Engineer: The target is the peptidase M23 domain-containing protein from Tetzosporium hominis.

Target sequence: MVLPGPLRSAAIITLSKNNEPFEVRAAMSGTVTNIIEDEFIGDAVVLSHENGMETYYRSVTKIKVAIGDEVAQGDAMATSSTNHWNTTAGNHLLFEVKENGQYINPAKYIAF

Starting minibinder sequence: DNIFLDGANKKDLKKLLKLFKKLKKKGKMSKKDFKKLLRAIKKAYKGSGALGIEAGQAADFLMDKVDDMDDDELDKYVKMVKKFMNRVVAAANQ

Modelled complex:
């Protein structure tokens, strides 16, 4: 499958659980490289992994990891949240994957 | 790439930063100027990554409400957007 666009994929997977908060877990083992806490764009956790891979966990709250932490696949890192600006999405997680600096289709790197 | 610059169109980001610098010099931000800033944010982050989606949705939501805001509401959202913009400025200066 070839995504449109020359250098970046805009592919984002929205994960929800019947509009209920759910625990946000690491999709694969890695290191926390960034934590964003901002009222305008929302909160996020970023993990780096092997082979130039990064995973992005956006629309989160109650972040319980810190930059530099090593996490195993399945470790809880945060709770899903609502996005004040996207009221139709409800309580959800926005999940993105980068490979060598380019956003790619996240579905092939995780099971739903 | 810095997360606050990720997804931004470089040309439009430069225009946004120039506008923000001008608006900071004017002091208290009017509704007209706040809408101008929000439009510039939307344009700079158009259609790229989750940050672009979040910033664009936030800007659209606020633009639709600005004319109906009372002074406290305007002050609250101006502060929020200025805080975000200061982080964009900091990232751009790295």

Every structure and outcome here is predicted, and none is measured.

Would mutating the binder's isoleucine 3 to valine and methionine 80 to glutamate compromise its hold on the target?

Analyst: Yes, severely: no reliable binding pose is predicted. Binder loop residue Ile3 rests against target Ile36 and Tyr56, while Met80, in helix 4, meets target Glu39, Phe40 and Trp85. Glutamate probably suits that aromatic, partly acidic patch poorly, though the shorter valine may also cost packing.

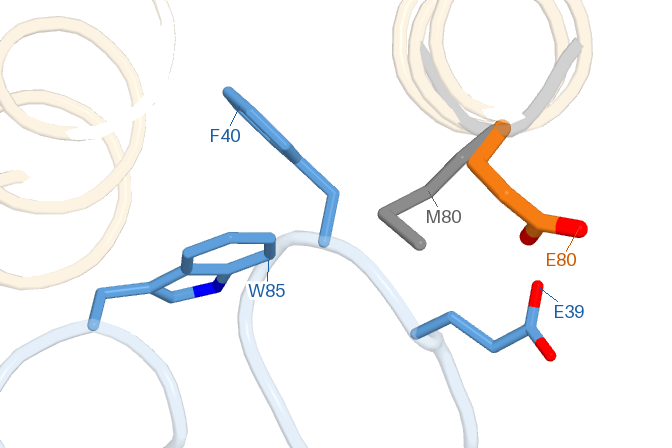
Methionine 80 to glutamate near target Glu39, Phe40 and Trp85, with the old side chain gray, the new orange and target residues blue. Each close-up shows one of several predicted models, with close polar atoms joined by dashes; the text counts only contacts that most of the models share.

Engineer: How do the binder mutations phenylalanine 61 to proline and arginine 87 to tyrosine affect binding strength?

Analyst: Predicted strength falls sharply, leaving the pose uncertain. Binder Phe61 lies against target Trp85, and binder Arg87 forms a salt bridge with target Asp38. Proline may distort helix 3, and tyrosine lacks the charge for that bridge.

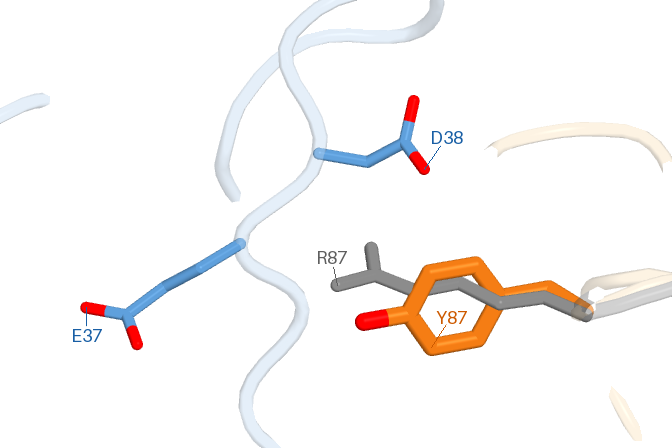
Arginine 87 to tyrosine, with target Glu37 and Asp38.

Engineer: Would a variant with glutamine 57 to tyrosine and alanine 58 to phenylalanine beat the parent sequence, our best so far?

Analyst: It is predicted to fall far short, with no dependable pose. On binder helix 3, Gln57 touches target Asn86, and Ala58 fits against target Phe40 and Trp85. The added rings may simply lack room.

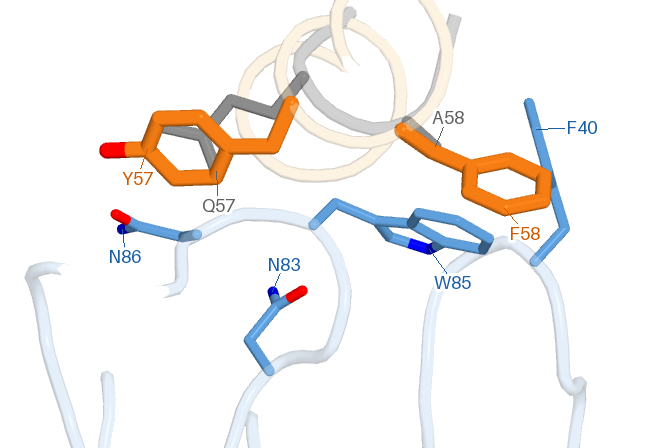
Glutamine 57 to tyrosine and alanine 58 to phenylalanine, with target Phe40, Trp85 and Asn86.

Engineer: How does isoleucine 41 to threonine with alanine 55 to valine compare with the parent sequence?

Analyst: It has higher predicted affinity and becomes the parent sequence. Binder Ala55 only grazes the target, whereas valine packs against target Phe40, plausibly filling a hydrophobic gap. Thr41, in binder helix 2, keeps isoleucine's contact with that ring. Either mutation could be responsible.

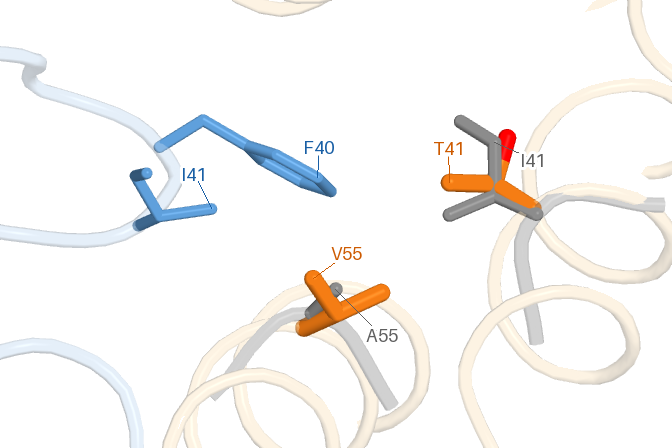
Alanine 55 to valine and isoleucine 41 to threonine, with target Phe40 and Ile41.

Engineer: Do leucine 38 to serine and alanine 50 to asparagine improve complementarity?

Analyst: No, predicted binding worsens. Binder loop residue Ala50 nestles against target Ile12, Leu94 and Glu96. Asparagine hydrogen-bonds to that glutamate and reaches target Arg58, but loses the hydrophobic partners, perhaps a poor exchange. Binder position 38 makes no lasting contact either way.

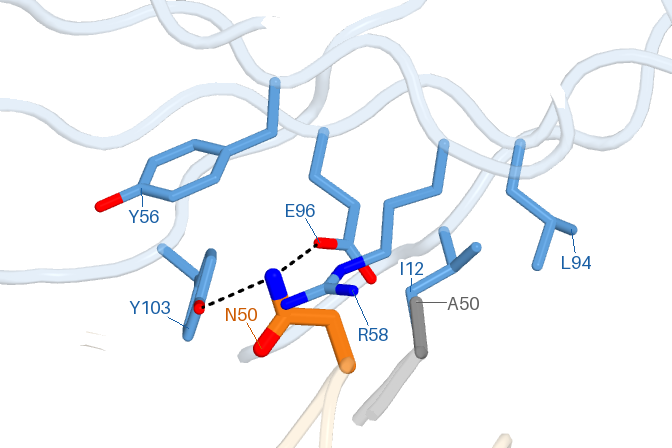
Alanine 50 to asparagine, with target Ile12, Arg58, Leu94 and Glu96.

Engineer: Claim: aspartate 70 to serine with arginine 87 to lysine makes a better binder. Agree or disagree?

Analyst: Disagree; predicted binding is about equal, so the parent sequence stays. Lysine preserves arginine's salt bridge to target Asp38 and hydrogen bond to the backbone of target Glu37. Binder loop position 70 has no stable target partner before or after.

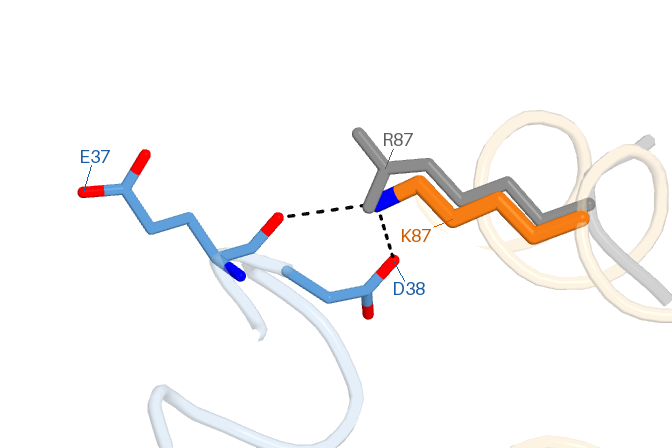
Arginine 87 to lysine, with target Glu37 and Asp38.

Engineer: Would alanine 59 to serine and phenylalanine 61 to leucine loosen the binder's hold?

Analyst: Yes, greatly, by prediction. Binder position 59 still only brushes target Phe40. Leucine reaches target Trp85 and Asn86, but may replace an aromatic face poorly. Binder residues Ile3, Phe4 and Val55 also lose contacts, and a new salt bridge from binder Lys83 to target Glu39 apparently cannot compensate.

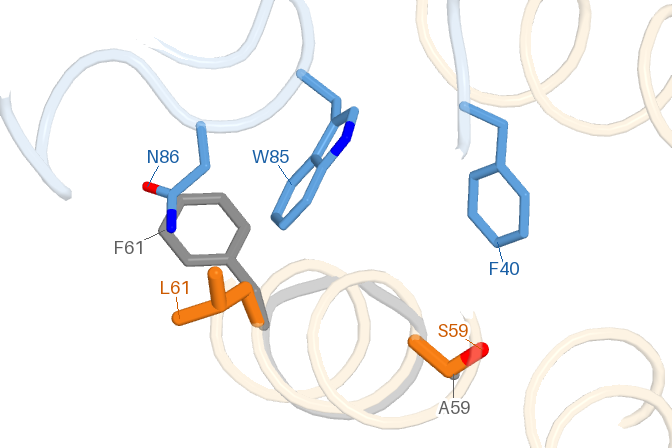
Phenylalanine 61 to leucine and alanine 59 to serine, with target Phe40, Trp85 and Asn86.

Engineer: Identify the impact of leucine 62 to alanine and arginine 87 to leucine.

Analyst: Computed binding strength drops steeply, and no clear pose emerges. Alanine probably cannot reach target Trp85 as binder Leu62 does, while an uncharged position 87 forfeits the salt bridge to target Asp38.

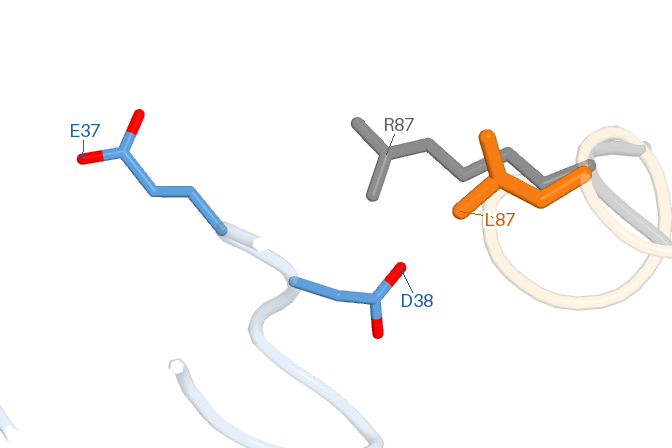
Arginine 87 to leucine, with target Glu37 and Asp38.

Engineer: If built, would leucine 62 to valine with phenylalanine 84 to tryptophan beat the parent sequence?

Analyst: No, it is expected to bind far worse, its placement unresolved. Phe84, in binder helix 4, sits among target Asp38, Phe40 and Ile41, where tryptophan may be too large. Valine could also weaken packing against target Trp85.

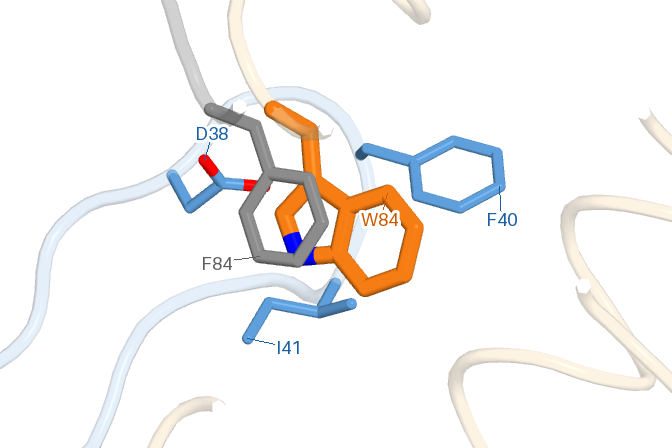
Phenylalanine 84 to tryptophan, with target Asp38, Phe40 and Ile41.

Engineer: How does valine 55 to phenylalanine with phenylalanine 61 to leucine compare in affinity?

Analyst: Its modelled affinity is far lower, without a trustworthy pose. Phenylalanine may crowd target Phe40 where valine fits. Leucine again removes the ring facing target Trp85, which makes it a suspect, though it never appears alone.

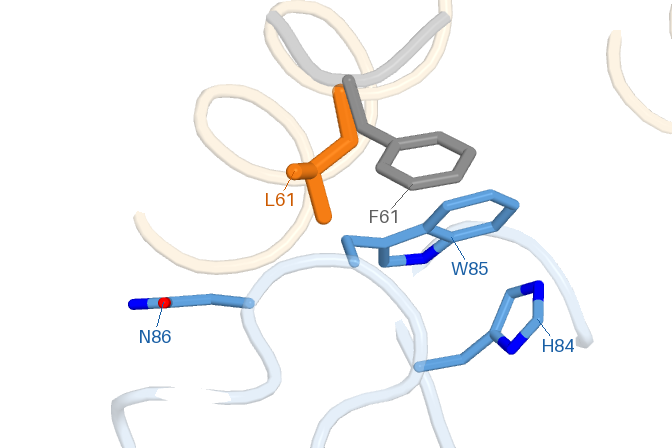
Phenylalanine 61 to leucine, with target His84, Trp85 and Asn86.

Engineer: Do glycine 49 to phenylalanine and alanine 50 to tyrosine improve the fit?

Analyst: No, predicted binding is much worse and the pose doubtful. This binder loop runs close to target Ile12, with Ala50's backbone hydrogen-bonded to target Glu96. Bulky rings probably prevent so close an approach.

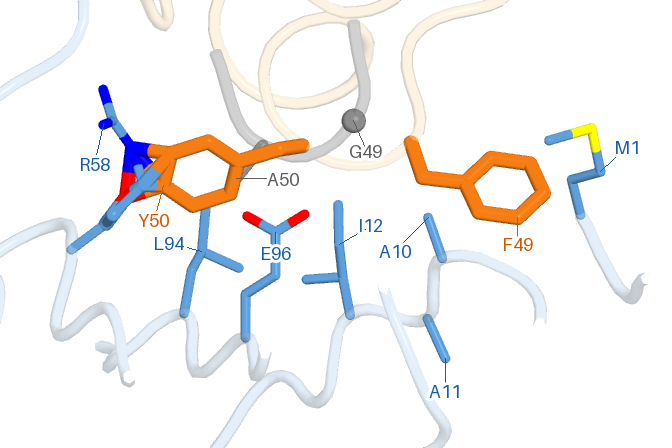
Alanine 50 to tyrosine and glycine 49 to phenylalanine, with target Ile12, Leu94 and Glu96.

Engineer: Claim: phenylalanine 4 to tryptophan with isoleucine 53 to arginine binds better. Agree or disagree?

Analyst: Agree; predicted binding improves, and both mutations join the parent sequence. In the binder's opening loop, tryptophan keeps phenylalanine's contacts with target Ile36 and Ile41 and adds target Asp38. Arginine, on helix 3, still lies against target Ile12 and gains a salt bridge to target Glu96. Together these gains seem to outweigh any repulsion from nearby target Arg58.

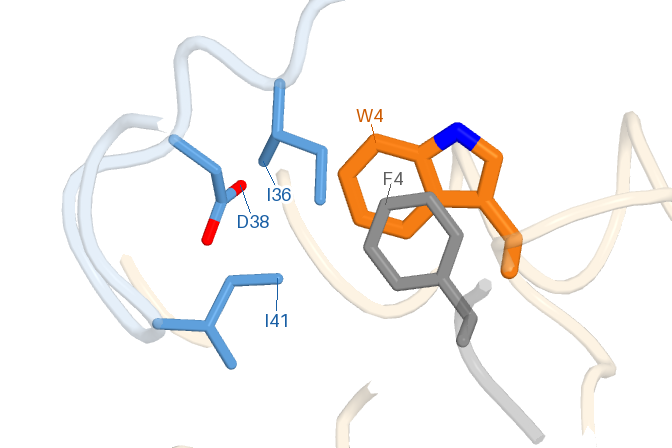
Phenylalanine 4 to tryptophan, with target Ile36, Asp38 and Ile41.

Engineer: Would serine 48 to asparagine and glutamate 54 to lysine compromise the hold?

Analyst: Yes, the predicted hold weakens drastically, with no settled pose. Binder Glu54 now forms a salt bridge with target Arg58, so lysine likely turns attraction into repulsion. Binder loop residue Ser48 only skims target Tyr103, making it the lesser suspect.

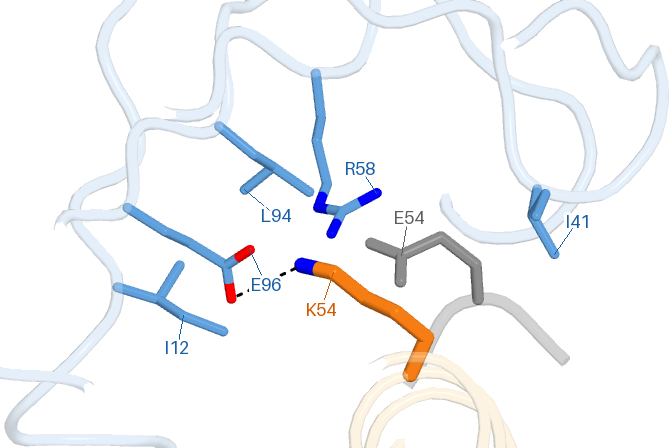
Glutamate 54 to lysine, with target Ile41 and Arg58.

Engineer: What do arginine 87 to lysine and valine 89 to threonine do to binding strength?

Analyst: Predicted strength increases, so both helix 4 mutations carry forward. The contacts do not explain why: lysine keeps the same bonds to target Glu37 and Asp38, and binder position 89 has no persistent contact. The earlier trial containing this lysine comes out even, but has a different parent sequence and companion mutation.

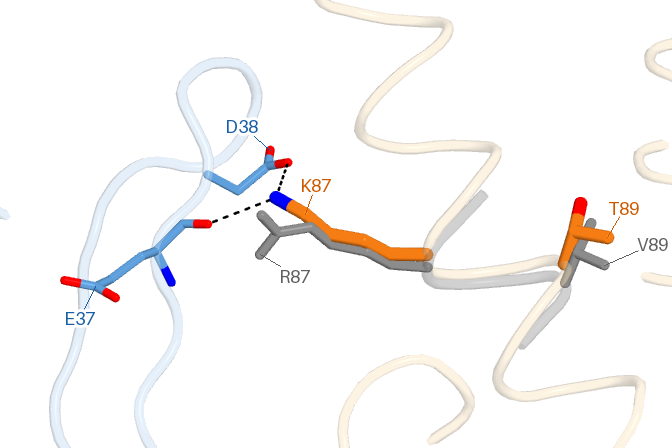
Arginine 87 to lysine and valine 89 to threonine, with target Glu37 and Asp38.

Engineer: Would glutamate 54 to leucine with valine 81 to isoleucine beat the parent sequence?

Analyst: It is predicted to fall far behind, lacking a convincing pose. Leucine cannot keep the salt bridge to target Arg58, and isoleucine may crowd target Phe40, which binder Val81 already touches.

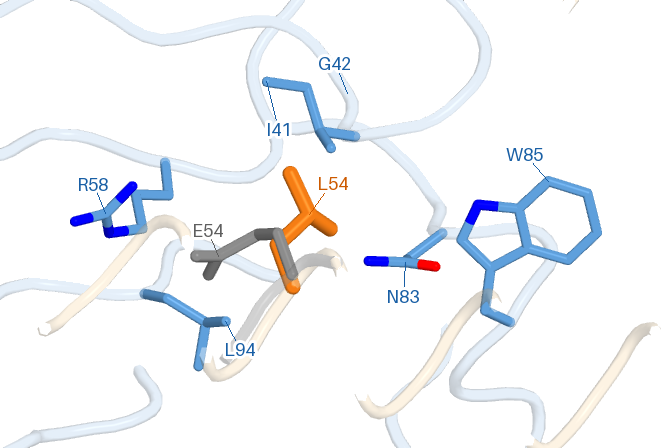
Glutamate 54 to leucine, with target Ile41 and Arg58.

Engineer: How does leucine 51 to valine with alanine 59 to phenylalanine compare?

Analyst: Expected affinity is far lower, and the binder cannot be reliably placed. Binder Leu51 covers target Ile41, which the shorter, less helix-friendly valine may do poorly. Binder Ala59 hardly meets target Phe40, but that need not mean a ring fits there.

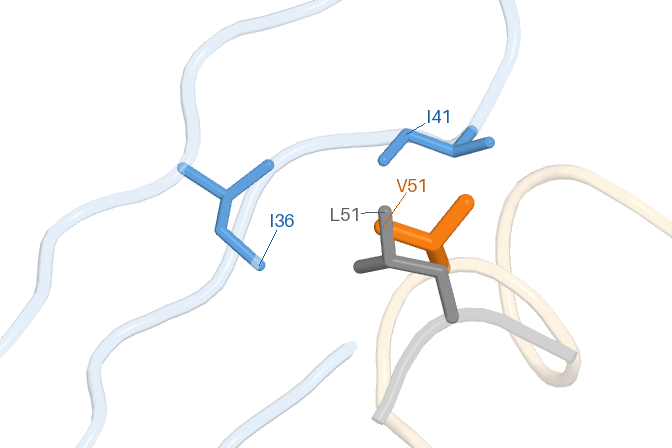
Leucine 51 to valine, with target Ile36 and Ile41.

Engineer: Do leucine 51 to glutamate and glutamine 57 to tyrosine improve complementarity?

Analyst: No, modelled binding worsens greatly and the pose shifts. Glutamate still touches target Ile41 and gains a salt bridge to target Arg58, but approaches the like-charged target Glu96. Tyrosine loses glutamine's current hydrogen bond to target Asn83 and most of its contact with target Trp85. These costs plausibly exceed the gain.

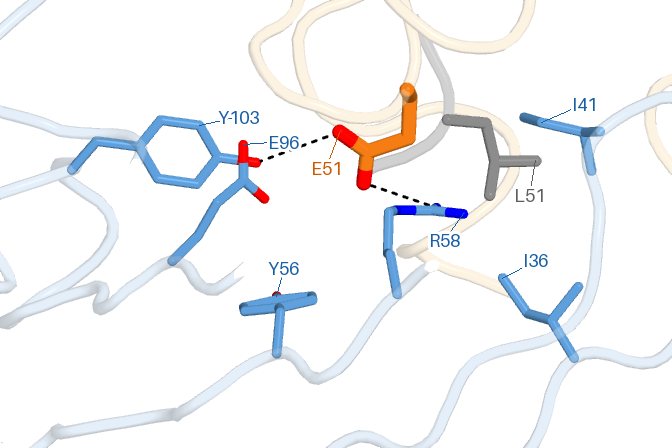
Leucine 51 to glutamate, with target Ile41, Arg58 and Glu96.

Engineer: Claim: leucine 51 to alanine with lysine 83 to leucine binds better. Agree or disagree?

Analyst: Disagree; predicted binding is far weaker, with no clear pose. Alanine probably leaves target Ile41 less covered. Binder Lys83 scarcely touches target Asp38 and Glu39, though its charge may still help nearby.

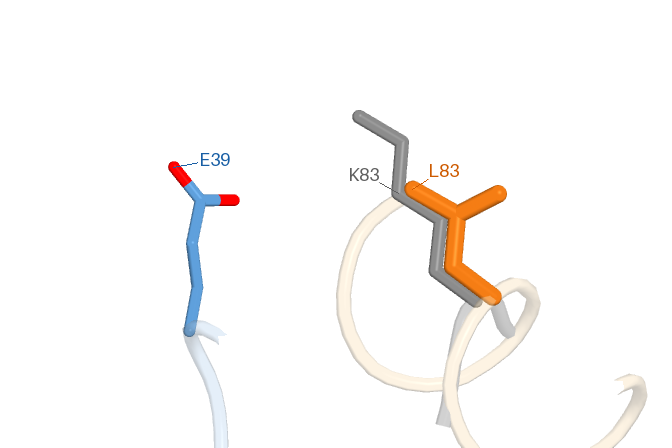
Lysine 83 to leucine, with target Glu39.

Engineer: Would aspartate 6 to glutamate and alanine 58 to tryptophan loosen the hold?

Analyst: Yes, the predicted loss is large and the pose uncertain. Tryptophan likely overfills alanine's space against target Phe40 and Trp85. Lengthening binder loop residue Asp6 could also disturb its salt bridge to target Lys98.

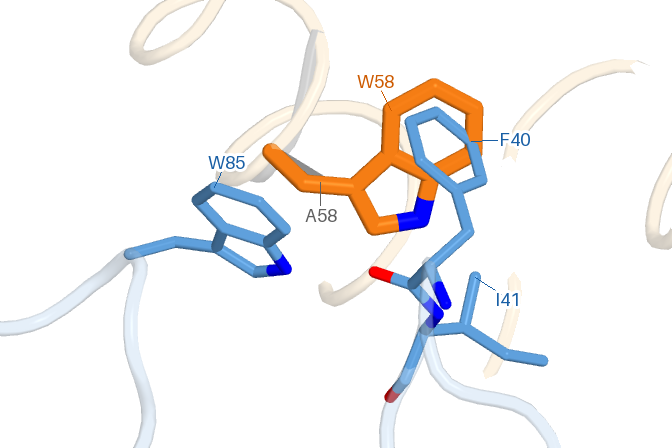
Alanine 58 to tryptophan, with target Phe40, Ile41 and Trp85.

Engineer: Which design is best overall?

Analyst: The one combining phenylalanine 4 to tryptophan, isoleucine 41 to threonine, isoleucine 53 to arginine, alanine 55 to valine, arginine 87 to lysine and valine 89 to threonine. It is predicted to bind far better than the start, with a confidently modelled interface.

Final sequence: DNIWLDGANKKDLKKLLKLFKKLKKKGKMSKKDFKKLLRATKKAYKGSGALGREVGQAADFLMDKVDDMDDDELDKYVKMVKKFMNKVTAAANQ

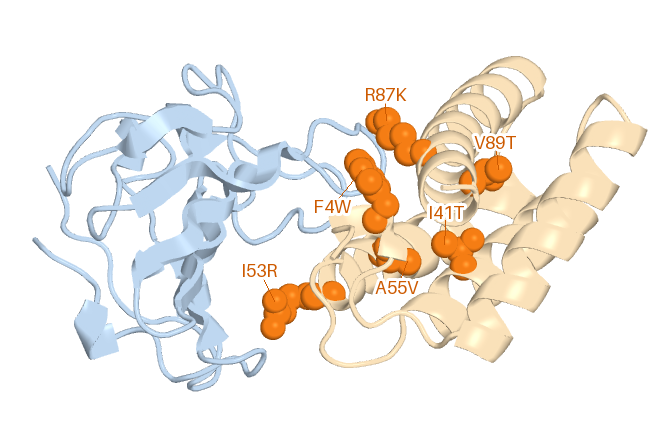
The final complex, with the target pale blue, the binder pale orange and side chains that differ from the start as orange spheres.

Engineer: What does this target want from a binder?

Analyst: The predictions favor snug hydrophobic packing around target Phe40 and Trp85, supplied by the binder's small Ala58, aromatic Phe61, Tyr77 and Phe84, and nonpolar Leu62, Met80 and Val81. Binder Ile3, Trp4 and Leu51 cover the patch at target Ile36 and Ile41.

Around that core, they favor matched polar partners: binder Asp6 with target Lys98, binder Arg53 with target Glu96, binder Glu54 with target Arg58, binder Gln57 with target Asn83, and a positive binder residue 87 with target Asp38.

They disfavor bulky rings at binder positions 49, 50 and 58, shortening Leu51 or Leu62, losing the Phe61 ring, acids at 51 or 80, and removing the charge at 54 or 87. Because every trial pairs mutations, each single-position preference remains an inference.